Redesigning an antibody Fv against a FeoA-like protein

The starting design is an antibody Fv modelled against a ferrous iron transporter FeoA-like domain-containing protein. It sits across helices and strands of the target, with the heavy-chain CDR-H3 loop reaching both.

Target sequence: MKTLGDVAVGDSSVIVKLHGTGALRRHLMDMGLIKGTAFKVVKVAPLGDPVQITVRGYELSIRKEEAAIVEVE

Starting design: VH: QVQLVESGGGSVQPGRSLRLSCEASGFTFSGYAMHWVRQPPGKGLEWVSSIRNPFGRTAYADSVKGRFTISRDNARNSLYLQMNSLRLEDTAFYYCAKNEYPGSGSDHDFDYWGQGTLVTVSS VL: QSVLTQPPSASGTPGQRVTISCSGSSSNIGDEFVYWYQQLPGTAPKLLIYRDNKRPSGVPDRFSGSRSGTSASLAISGLRSEDEADYYCAAEDSDSPYTLVFGTGTKVTVL

Computed backbone of the complex, before any changes:
Amino acid sequence: MKTLGDVAVGDSSVIVKLHGTGALRRHLMDMGLIKGTAFKVVKVAPLGDPVQITVRGYELSIRKEEAAIVEVE
Amino acid sequence: QVQLVESGGGSVQPGRSLRLSCEASGFTFSGYAMHWVRQPPGKGLEWVSSIRNPFGRTAYADSVKGRFTISRDNARNSLYLQMNSLRLEDTAFYYCAKNEYPGSGSDHDFDYWGQGTLVTVSS
Amino acid sequence: QSVLTQPPSASGTPGQRVTISCSGSSSNIGDEFVYWYQQLPGTAPKLLIYRDNKRPSGVPDRFSGSRSGTSASLAISGLRSEDEADYYCAAEDSDSPYTLVFGTGTKVTVL
Repeated sequence: MKTLGDVAVGDSSVIVKLHGTGALRRHLMDMGLIKGTAFKVVKVAPLGDPVQITVRGYELSIRKEEAAIVEVE
Repeated sequence: QVQLVESGGGSVQPGRSLRLSCEASGFTFSGYAMHWVRQPPGKGLEWVSSIRNPFGRTAYADSVKGRFTISRDNARNSLYLQMNSLRLEDTAFYYCAKNEYPGSGSDHDFDYWGQGTLVTVSS
Repeated sequence: QSVLTQPPSASGTPGQRVTISCSGSSSNIGDEFVYWYQQLPGTAPKLLIYRDNKRPSGVPDRFSGSRSGTSASLAISGLRSEDEADYYCAAEDSDSPYTLVFGTGTKVTVL
């Protein structure tokens, strides 16, 4: 399974599926990260957390554990 | 260096209004969710309100719903709290705070806080 | 609006382990993330723990958080005099999206 965490800085992809349940999934959905969402990885903090992406012109910060449950193309 | 500076506190009688401001610097203000948290002197913390990215969604504690309005002016790097129909129990230090990272969903990881501004409601 | 219940105080001697409980409900601690804040005397609060058990950069690993059922706990191992502060839990609520409730606060004294 390719995840958002596997996407290199400067690369783009599309969300295929959100895995997981509970608060972690709710926080992802609150950011507007759903199936079909296109994004670009713009920056990763020194310890790999958070991952910063852009979506529709706005910046989101994705925690490592969130990135691991977001399946991408 | 991130700075948050609250102002607009003061003494007022019950039923009156005040508007608090929080001036932000050292980060890209428009990208971050912003929050108000209050603390009555000598007592505990109470979350008051938040305004989030994207779409400017707002939320309020039940104790202030219908009386307080959070807003922001991204061009001026300013956060506001309009407080109407003030009550004795609204007496507190009011802090503004920011999320640690931009666009982090519903997280409540407030990494920088202002110094607080005192609101006193008394007859 | 719900409130999270903490003991009013806790104490220990240097080097001891102190734990602080935080009691909530199924809709907050039972379902959603818990945060902990430290407030040193005369200062604004500082984030200590986010998302139940994670430490921000700069927070020493002698601070740890946990969550089980409708309760959360903060543990301070190797207690030091600089840990004397007020500690607050906070939780999100699945019944009131985008809201936060703080706990009643615990004053930790180092003897």

Numbering is sequential along each chain, not an antibody scheme. Every structure and change in binding here is computed, and none is measured.

In CDR-H3, Tyr101 lies against target Pro50, Ser61 and Arg63, Pro102 pairs its backbone with target Ser61, and Glu100 and Asp109 form salt bridges to target Arg63. Heavy-chain Ser106 and Asp107 meet target His27, on a helix that also offers Arg26 to light-chain Glu32 and Glu92, and Asp30 to light-chain Tyr98. Light-chain Arg51 and Lys54 face the acidic patch of target Glu65 and Glu66. Each mutant is made from, and compared with, the best design so far, which I'll call the working design.

1. Heavy-chain Arg57Asn/Ser104Ile with light-chain Lys54Asn is predicted to be strongly deleterious. Arg57 hydrogen-bonds to the backbone of target Asp30, and Lys54 pairs with target Glu65. Asparagine is shorter than either and uncharged, while isoleucine adds bulk where Ser104 only grazes target Met31 and Ser61. The mutant has no reliable pose, so any of these could be responsible.

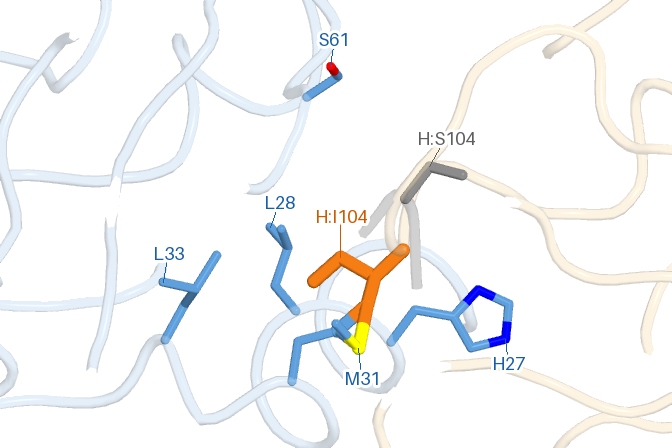
Heavy-chain Ser104Ile near target His27, Met31 and Ser61, with the old side chain gray, the new one orange and target residues blue. Here and below, any dashes link polar atoms that lie close in one sampled model; the text follows the consensus of the predictions, so the two can differ.

2. Heavy-chain Ser104His with light-chain Phe33Arg/Glu92Tyr is a far poorer predicted binder. It cannot be placed with confidence, but the old contacts suggest why it suffers. Phe33 covers target Ala23, Leu24 and His27, and Glu92 engages target Arg26 and His27. The swaps put a positive charge on a largely nonpolar patch and remove an acid beside a target arginine.

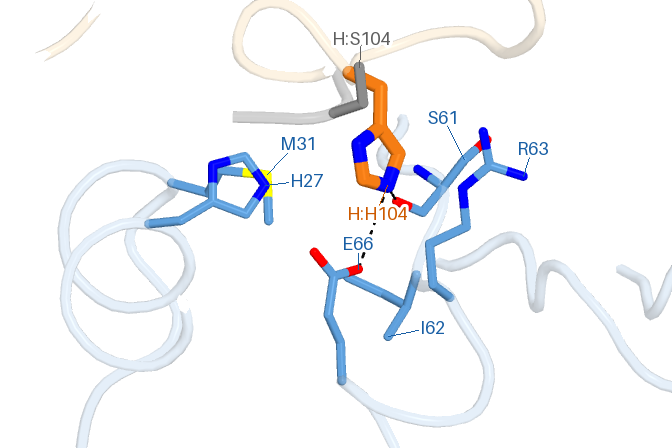
Heavy-chain Ser104His with target His27, Met31, Ser61 and Arg63.

3. Heavy-chain Gly105Asp/Asp107Leu with light-chain Tyr50Phe is predicted to be strongly deleterious, and its pose is uncertain. Gly105 brushes target Met31, probably an unwelcoming neighbour for a carboxylate, and a leucine side chain cannot reproduce the hydrogen bond from Asp107 to target His27. Tyr50, which rests on target Arg63, loses only its hydroxyl.

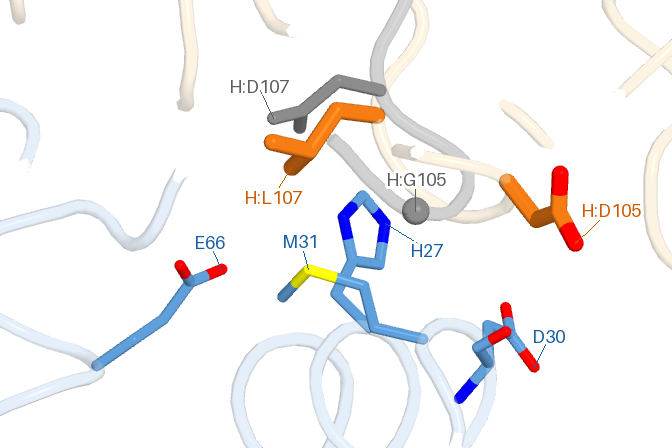
Heavy-chain Gly105Asp/Asp107Leu laid onto the earlier pose, with target His27, Asp30, Met31 and Glu66.

4. Heavy-chain Gly103Ala/Gly105Phe/Ser106Asn is a poorer predicted binder. Both glycines lightly touch target Met31, while Ser106 sits against target His27 and hydrogen-bonds to target Asp30. Enlarging all three may crowd the loop or change its shape, though there is no dependable pose to check this against.

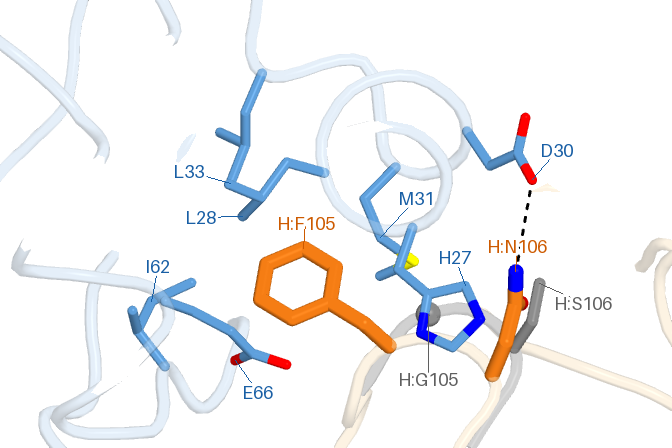
Heavy-chain Gly105Phe/Ser106Asn with target His27, Leu28, Asp30 and Met31.

5. Heavy-chain Gly105Ala with light-chain Glu32Gly is predicted to be beneficial and becomes the working design. The new methyl group fits against target His27 and Met31. Heavy-chain Pro54 and Phe55 also close on Met31, and heavy-chain Arg57 settles against target Asp30. Against that, the Glu32 salt bridge to target Arg26 goes, and heavy-chain Asp107 and light-chain Phe33 lose contacts with target His27. Better burial of the methionine plausibly outweighs the losses, but neither swap is tested alone.

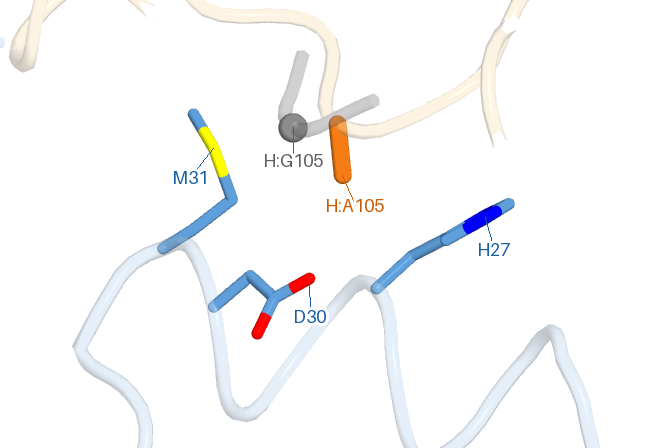
Heavy-chain Gly105Ala with target His27, Asp30 and Met31.

6. Heavy-chain Gly103Phe with light-chain Pro97Ser is a much poorer predicted binder. In the working design, Gly103 makes a backbone hydrogen bond with target Ser61, and Pro97 leans on target Arg26. One swap adds a large ring to CDR-H3, while the other removes a ring that may hold CDR-L3 in shape. With no trustworthy pose, this mutant cannot separate them.

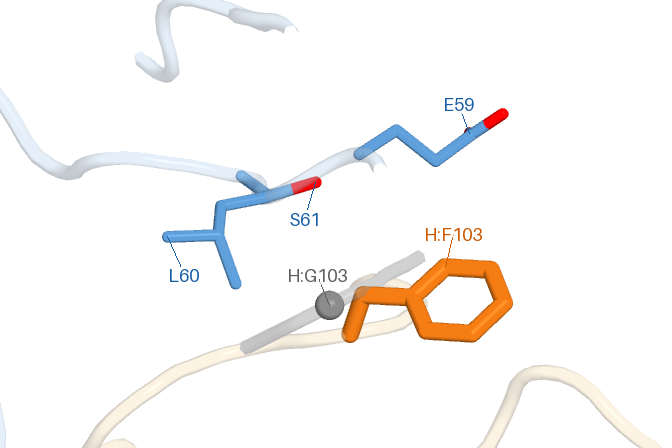
Heavy-chain Gly103Phe with target Glu59, Leu60 and Ser61.

7. Heavy-chain Phe55Val/Tyr101His/Ser104Leu is predicted to be deleterious. Valine loses the phenylalanine's hold on target Met31 and Tyr58, and His101 touches target Ser61 instead of Pro50 and Arg63. The pose shifts, breaking the salt bridge between heavy-chain Arg57 and target Asp30. Leu104 finds target Leu60 and light-chain Asp31 finds target Arg26, but these gains apparently do not replace the lost aromatic packing.

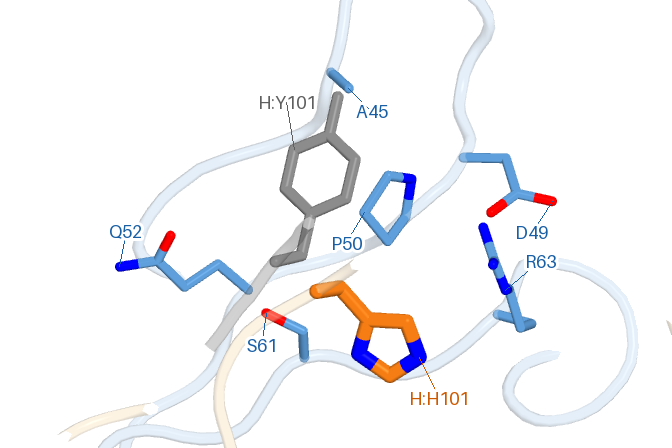
Heavy-chain Tyr101His with target Pro50, Ser61 and Arg63.

8. Heavy-chain Phe55Met with light-chain Arg51Tyr/Ser94Leu is a poorer predicted binder. Met55 makes no lasting contact, and heavy-chain Pro54 also leaves target Met31. Tyr51 trades salt bridges to target Glu65 and Glu66 for packing and a hydrogen bond to Glu66, while Leu94 only skims target Ala23 and Arg26. Loosening around Met31 recurs from the previous mutant, making it a reasonable suspect.

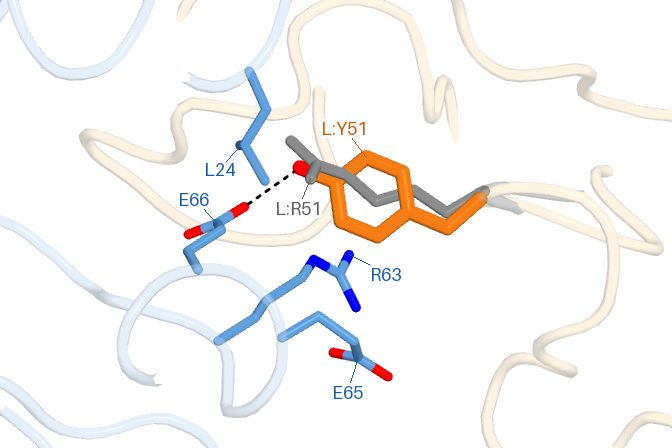
Light-chain Arg51Tyr with target Arg63, Glu65 and Glu66, the old binder laid onto the new pose.

9. Heavy-chain Pro54Asn/Glu100Asp/Pro102Tyr is predicted to be deleterious. Locally it looks attractive: Asp100 keeps the salt bridge to target Arg63, and Tyr102 retains the backbone bonds to target Ser61 while adding contact with target Gln52 and a hydrogen bond to Glu59. But the pose moves, heavy-chain Asn54 and Phe55 are off target Met31, and heavy-chain Arg57 loses target Asp30. The cost probably lies in CDR-H2.

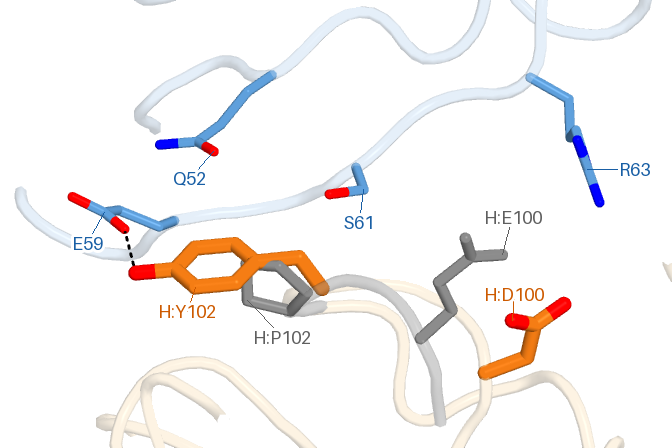
Heavy-chain Glu100Asp/Pro102Tyr with target Gln52, Glu59, Ser61 and Arg63.

10. Heavy-chain Glu100Tyr/Ala105Gly with light-chain Glu92Asp is a far poorer predicted binder, with no convincing pose. The swaps remove an acid paired with target Arg63 and the methyl lying on target His27 and Met31. The shorter Asp92 may also struggle to keep the hydrogen bond to His27.

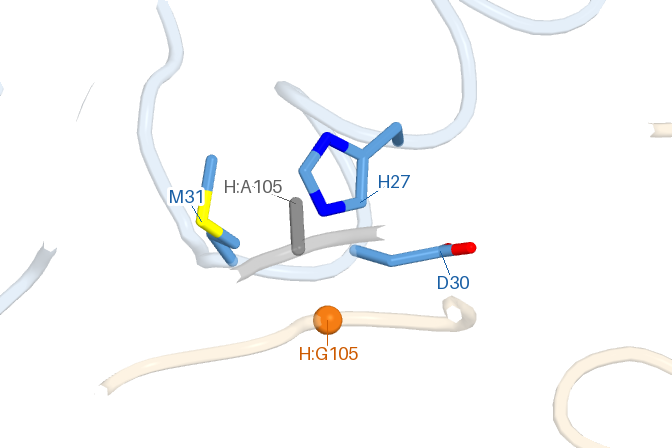
Heavy-chain Ala105Gly with target His27, Asp30 and Met31.

11. Heavy-chain Phe55Gln/Gly103Ser with light-chain Tyr50Phe is predicted to be deleterious. Ser103 keeps the backbone bond to target Ser61 and adds contact with target Leu60, and Phe50 still rests on target Arg63. Gln55, however, lets go of target Met31 and Tyr58, and heavy-chain Pro54 and Arg57 lose target Met31 and Asp30 respectively. Valine, methionine and glutamine all lose contact at position 55, suggesting that the ring matters.

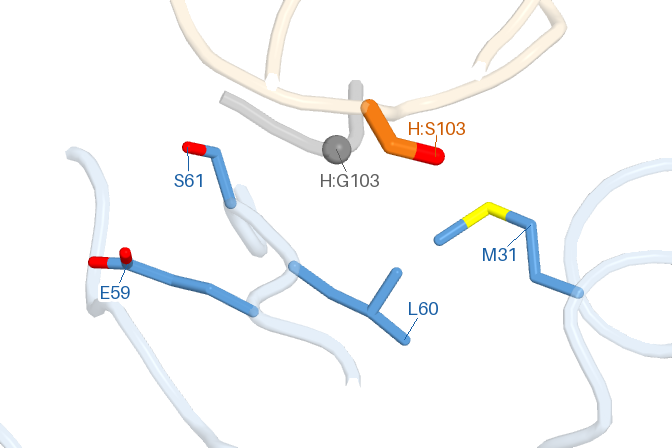
Heavy-chain Gly103Ser with target Met31, Glu59, Leu60 and Ser61.

12. Heavy-chain Arg57Lys/Tyr101Ile with light-chain Glu92Arg is predicted to be strongly deleterious. Only the old contacts can be trusted here. Lysine keeps the charge facing target Asp30 but changes its geometry, and isoleucine lacks the flat face that Tyr101 lays on target Pro50 and Arg63. Arg92 replaces a hydrogen-bond partner of target His27 and may be repelled by target Arg26.

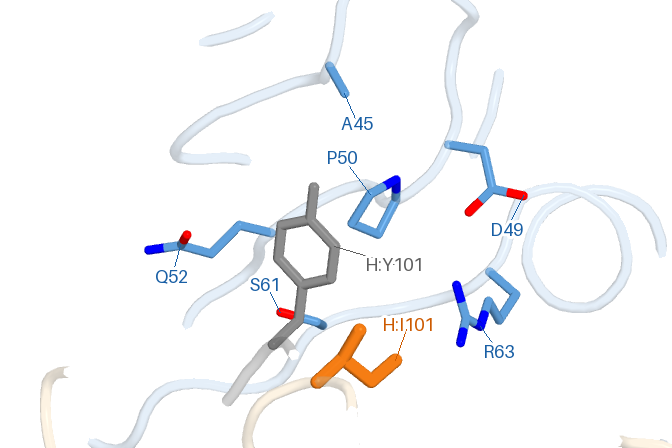
Heavy-chain Tyr101Ile with target Ala45, Pro50, Ser61 and Arg63.

13. Heavy-chain Pro102Arg with light-chain Tyr50Trp is a poorer predicted binder. Arg102 gains a salt bridge to target Glu59 but loses the backbone-to-backbone bond with target Ser61. Trp50 stays on target Arg63, while heavy-chain Glu100 loses its salt bridge there and heavy-chain Ala105 comes off target His27. The new charge pair seems not to repay the disturbance to CDR-H3.

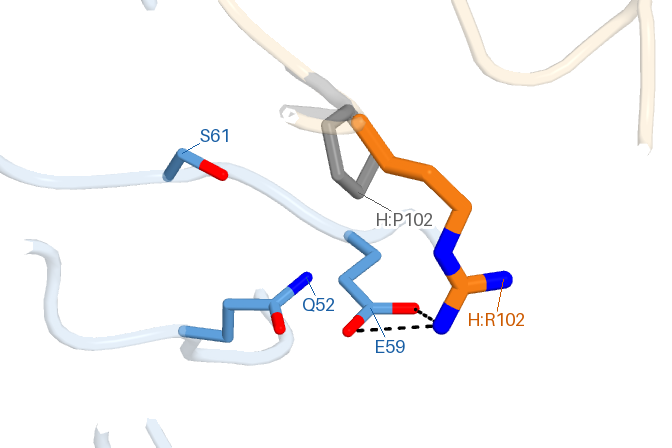
Heavy-chain Pro102Arg with target Gln52, Glu59 and Ser61.

14. Heavy-chain Gly103Arg/Asp107Tyr with light-chain Glu92Met is predicted to be strongly deleterious and has no settled pose. In the working design, Asp107 pairs with target Arg63, Glu92 hydrogen-bonds to target His27, and Gly103 bonds to the backbone of target Ser61. Removing both acids while adding an arginine probably suits this arginine-bearing surface badly.

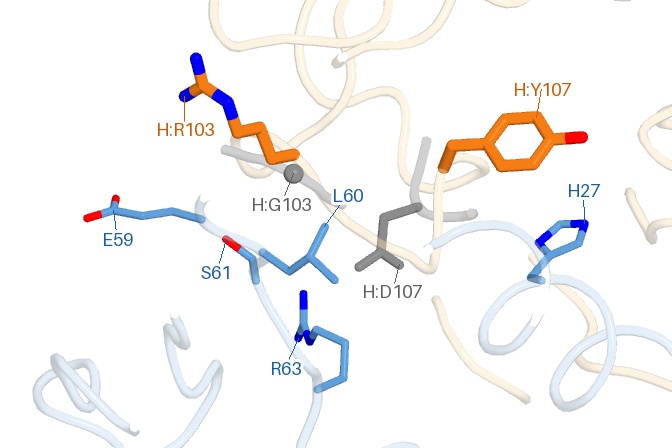
Heavy-chain Gly103Arg/Asp107Tyr with target His27, Glu59, Ser61 and Arg63.

15. Heavy-chain Tyr101Arg/Gly103Tyr with light-chain Glu92Asp is a much poorer predicted binder. Arg101 puts a positive charge where a ring lay on target Pro50 and Arg63, Tyr103 adds bulk beside target Ser61, and Asp92 again shortens the reach to target His27. Repulsion and a lost hydrogen bond are plausible, but the pose is too uncertain to tell.

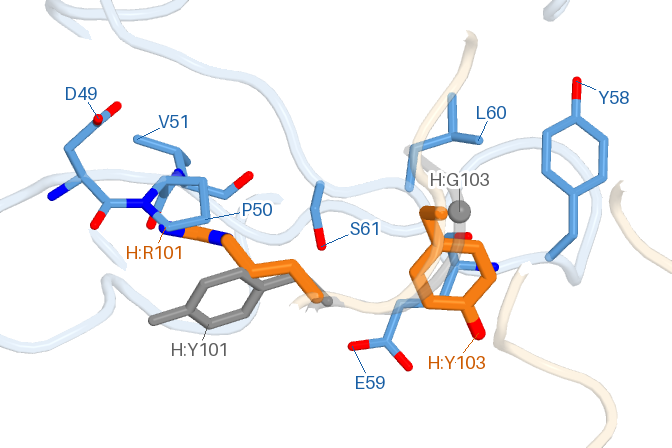
Heavy-chain Tyr101Arg/Gly103Tyr laid onto the earlier pose, with target Pro50, Glu59, Leu60 and Ser61.

16. Heavy-chain Gly103Phe with light-chain Arg51Thr/Asp52Asn is a better predicted binder, and all three swaps enter the working design. Phe103 lies against target Glu59 and keeps its backbone bond to target Ser61. Heavy-chain Ala105 gains a backbone pairing with Ser61 as heavy-chain Pro102 loses its own. Thr51 gives up the salt bridges to target Glu65 and Glu66 but still touches target Arg63, now without a like charge, which may help. Position 52 stays out of steady contact. Since Gly103Phe also appears in mutant 6, its companions evidently matter.

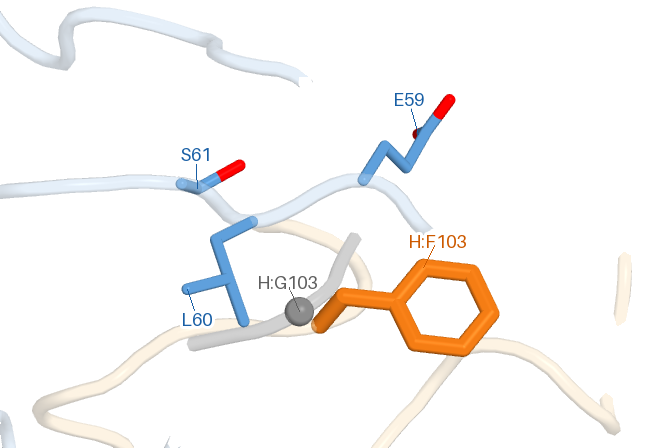
Heavy-chain Gly103Phe beside target Glu59, Leu60 and Ser61.

17. Heavy-chain Gly31His/Asn53Val/His108Phe is predicted to be strongly beneficial and is carried forward. None of these positions holds a steady contact with the target, before or after. Elsewhere in the heavy chain, Pro54 gains target Tyr58 and Leu60, and Tyr101 gains target Ala45, while Glu100 loses its salt bridge to target Arg63 and Ala105 its backbone bond to target His27. The swaps may reshape or support the loops, but the contacts do not explain so large a gain.

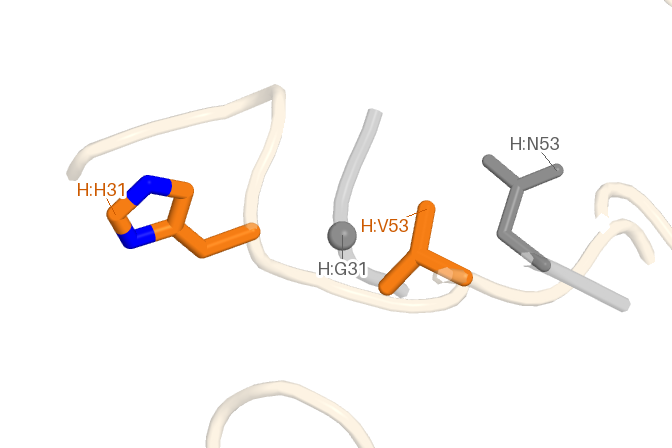
Heavy-chain Gly31His/Asn53Val, with no target residue near enough to draw.

18. Heavy-chain Glu100Lys with light-chain Pro97Ser/Thr99Ile is predicted to be strongly deleterious, so the working design stands. Glu100 only grazes target Arg63, but lysine brings a like charge and loses even that contact. Ser97 retains little of the proline's packing on target Arg26, and position 99 stays off the target. Heavy-chain Pro54, Tyr101 and Ala105 lose target Leu60, Ala45 and Met31 respectively. Pro97Ser is shared with mutant 6, which is suggestive but does not isolate it.

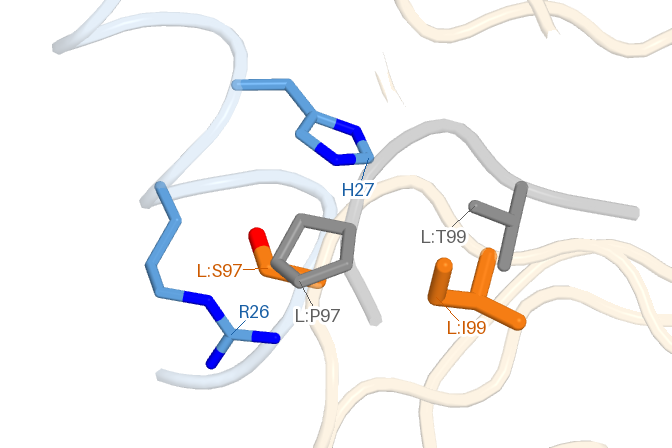
Light-chain Pro97Ser/Thr99Ile with target Arg26 and His27.

The best design overall is mutant 17, a far better predicted binder than the start, with a confidently modelled interface. It carries heavy-chain Gly31His/Asn53Val/Gly103Phe/Gly105Ala/His108Phe and light-chain Glu32Gly/Arg51Thr/Asp52Asn.

Final design: VH: QVQLVESGGGSVQPGRSLRLSCEASGFTFSHYAMHWVRQPPGKGLEWVSSIRVPFGRTAYADSVKGRFTISRDNARNSLYLQMNSLRLEDTAFYYCAKNEYPFSASDFDFDYWGQGTLVTVSS VL: QSVLTQPPSASGTPGQRVTISCSGSSSNIGDGFVYWYQQLPGTAPKLLIYTNNKRPSGVPDRFSGSRSGTSASLAISGLRSEDEADYYCAAEDSDSPYTLVFGTGTKVTVL

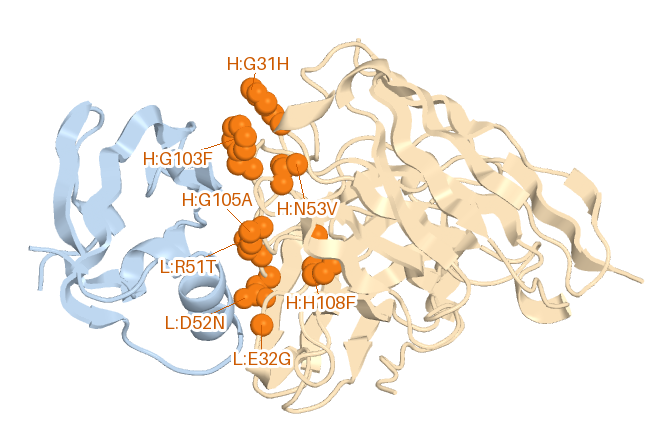
The whole final complex, with the target pale blue, the binder pale orange and side chains that differ from the start as orange spheres.

The predictions favor nonpolar cover over target Met31, Tyr58 and Leu60, supplied in the heavy chain by Pro54, phenylalanines at 55 and 103, and a small alanine at 105. They also favor CDR-H3 backbone hydrogen bonds to target Ser61 from positions 102 and 103, and a tyrosine at heavy-chain 101 over target Ala45 and Pro50.

Around that patch, the favored design meets target Arg63 with acids at heavy-chain 107 and 109 and uncharged residues at light-chain 33, 50 and 51. Target Asp30 takes heavy-chain Arg57 and light-chain Tyr98, and target His27 takes hydrogen bonds from heavy-chain Ser106 and light-chain Glu92. Light-chain Lys54 pairs with target Asp49 and Glu65, and light-chain Pro97 rests on target Arg26.

Every mutant combines swaps, so the warnings are patterns rather than proofs. The predictions disfavor replacing heavy-chain Phe55, Tyr101 or Pro102, replacing light-chain Glu92 or Pro97, enlarging heavy-chain Ser104, and adding positive charge near target Arg63. They tolerate the loss of some salt bridges and can reward swaps outside the contact surface, but they do not favor new contacts that come at the expense of the packing around target Met31.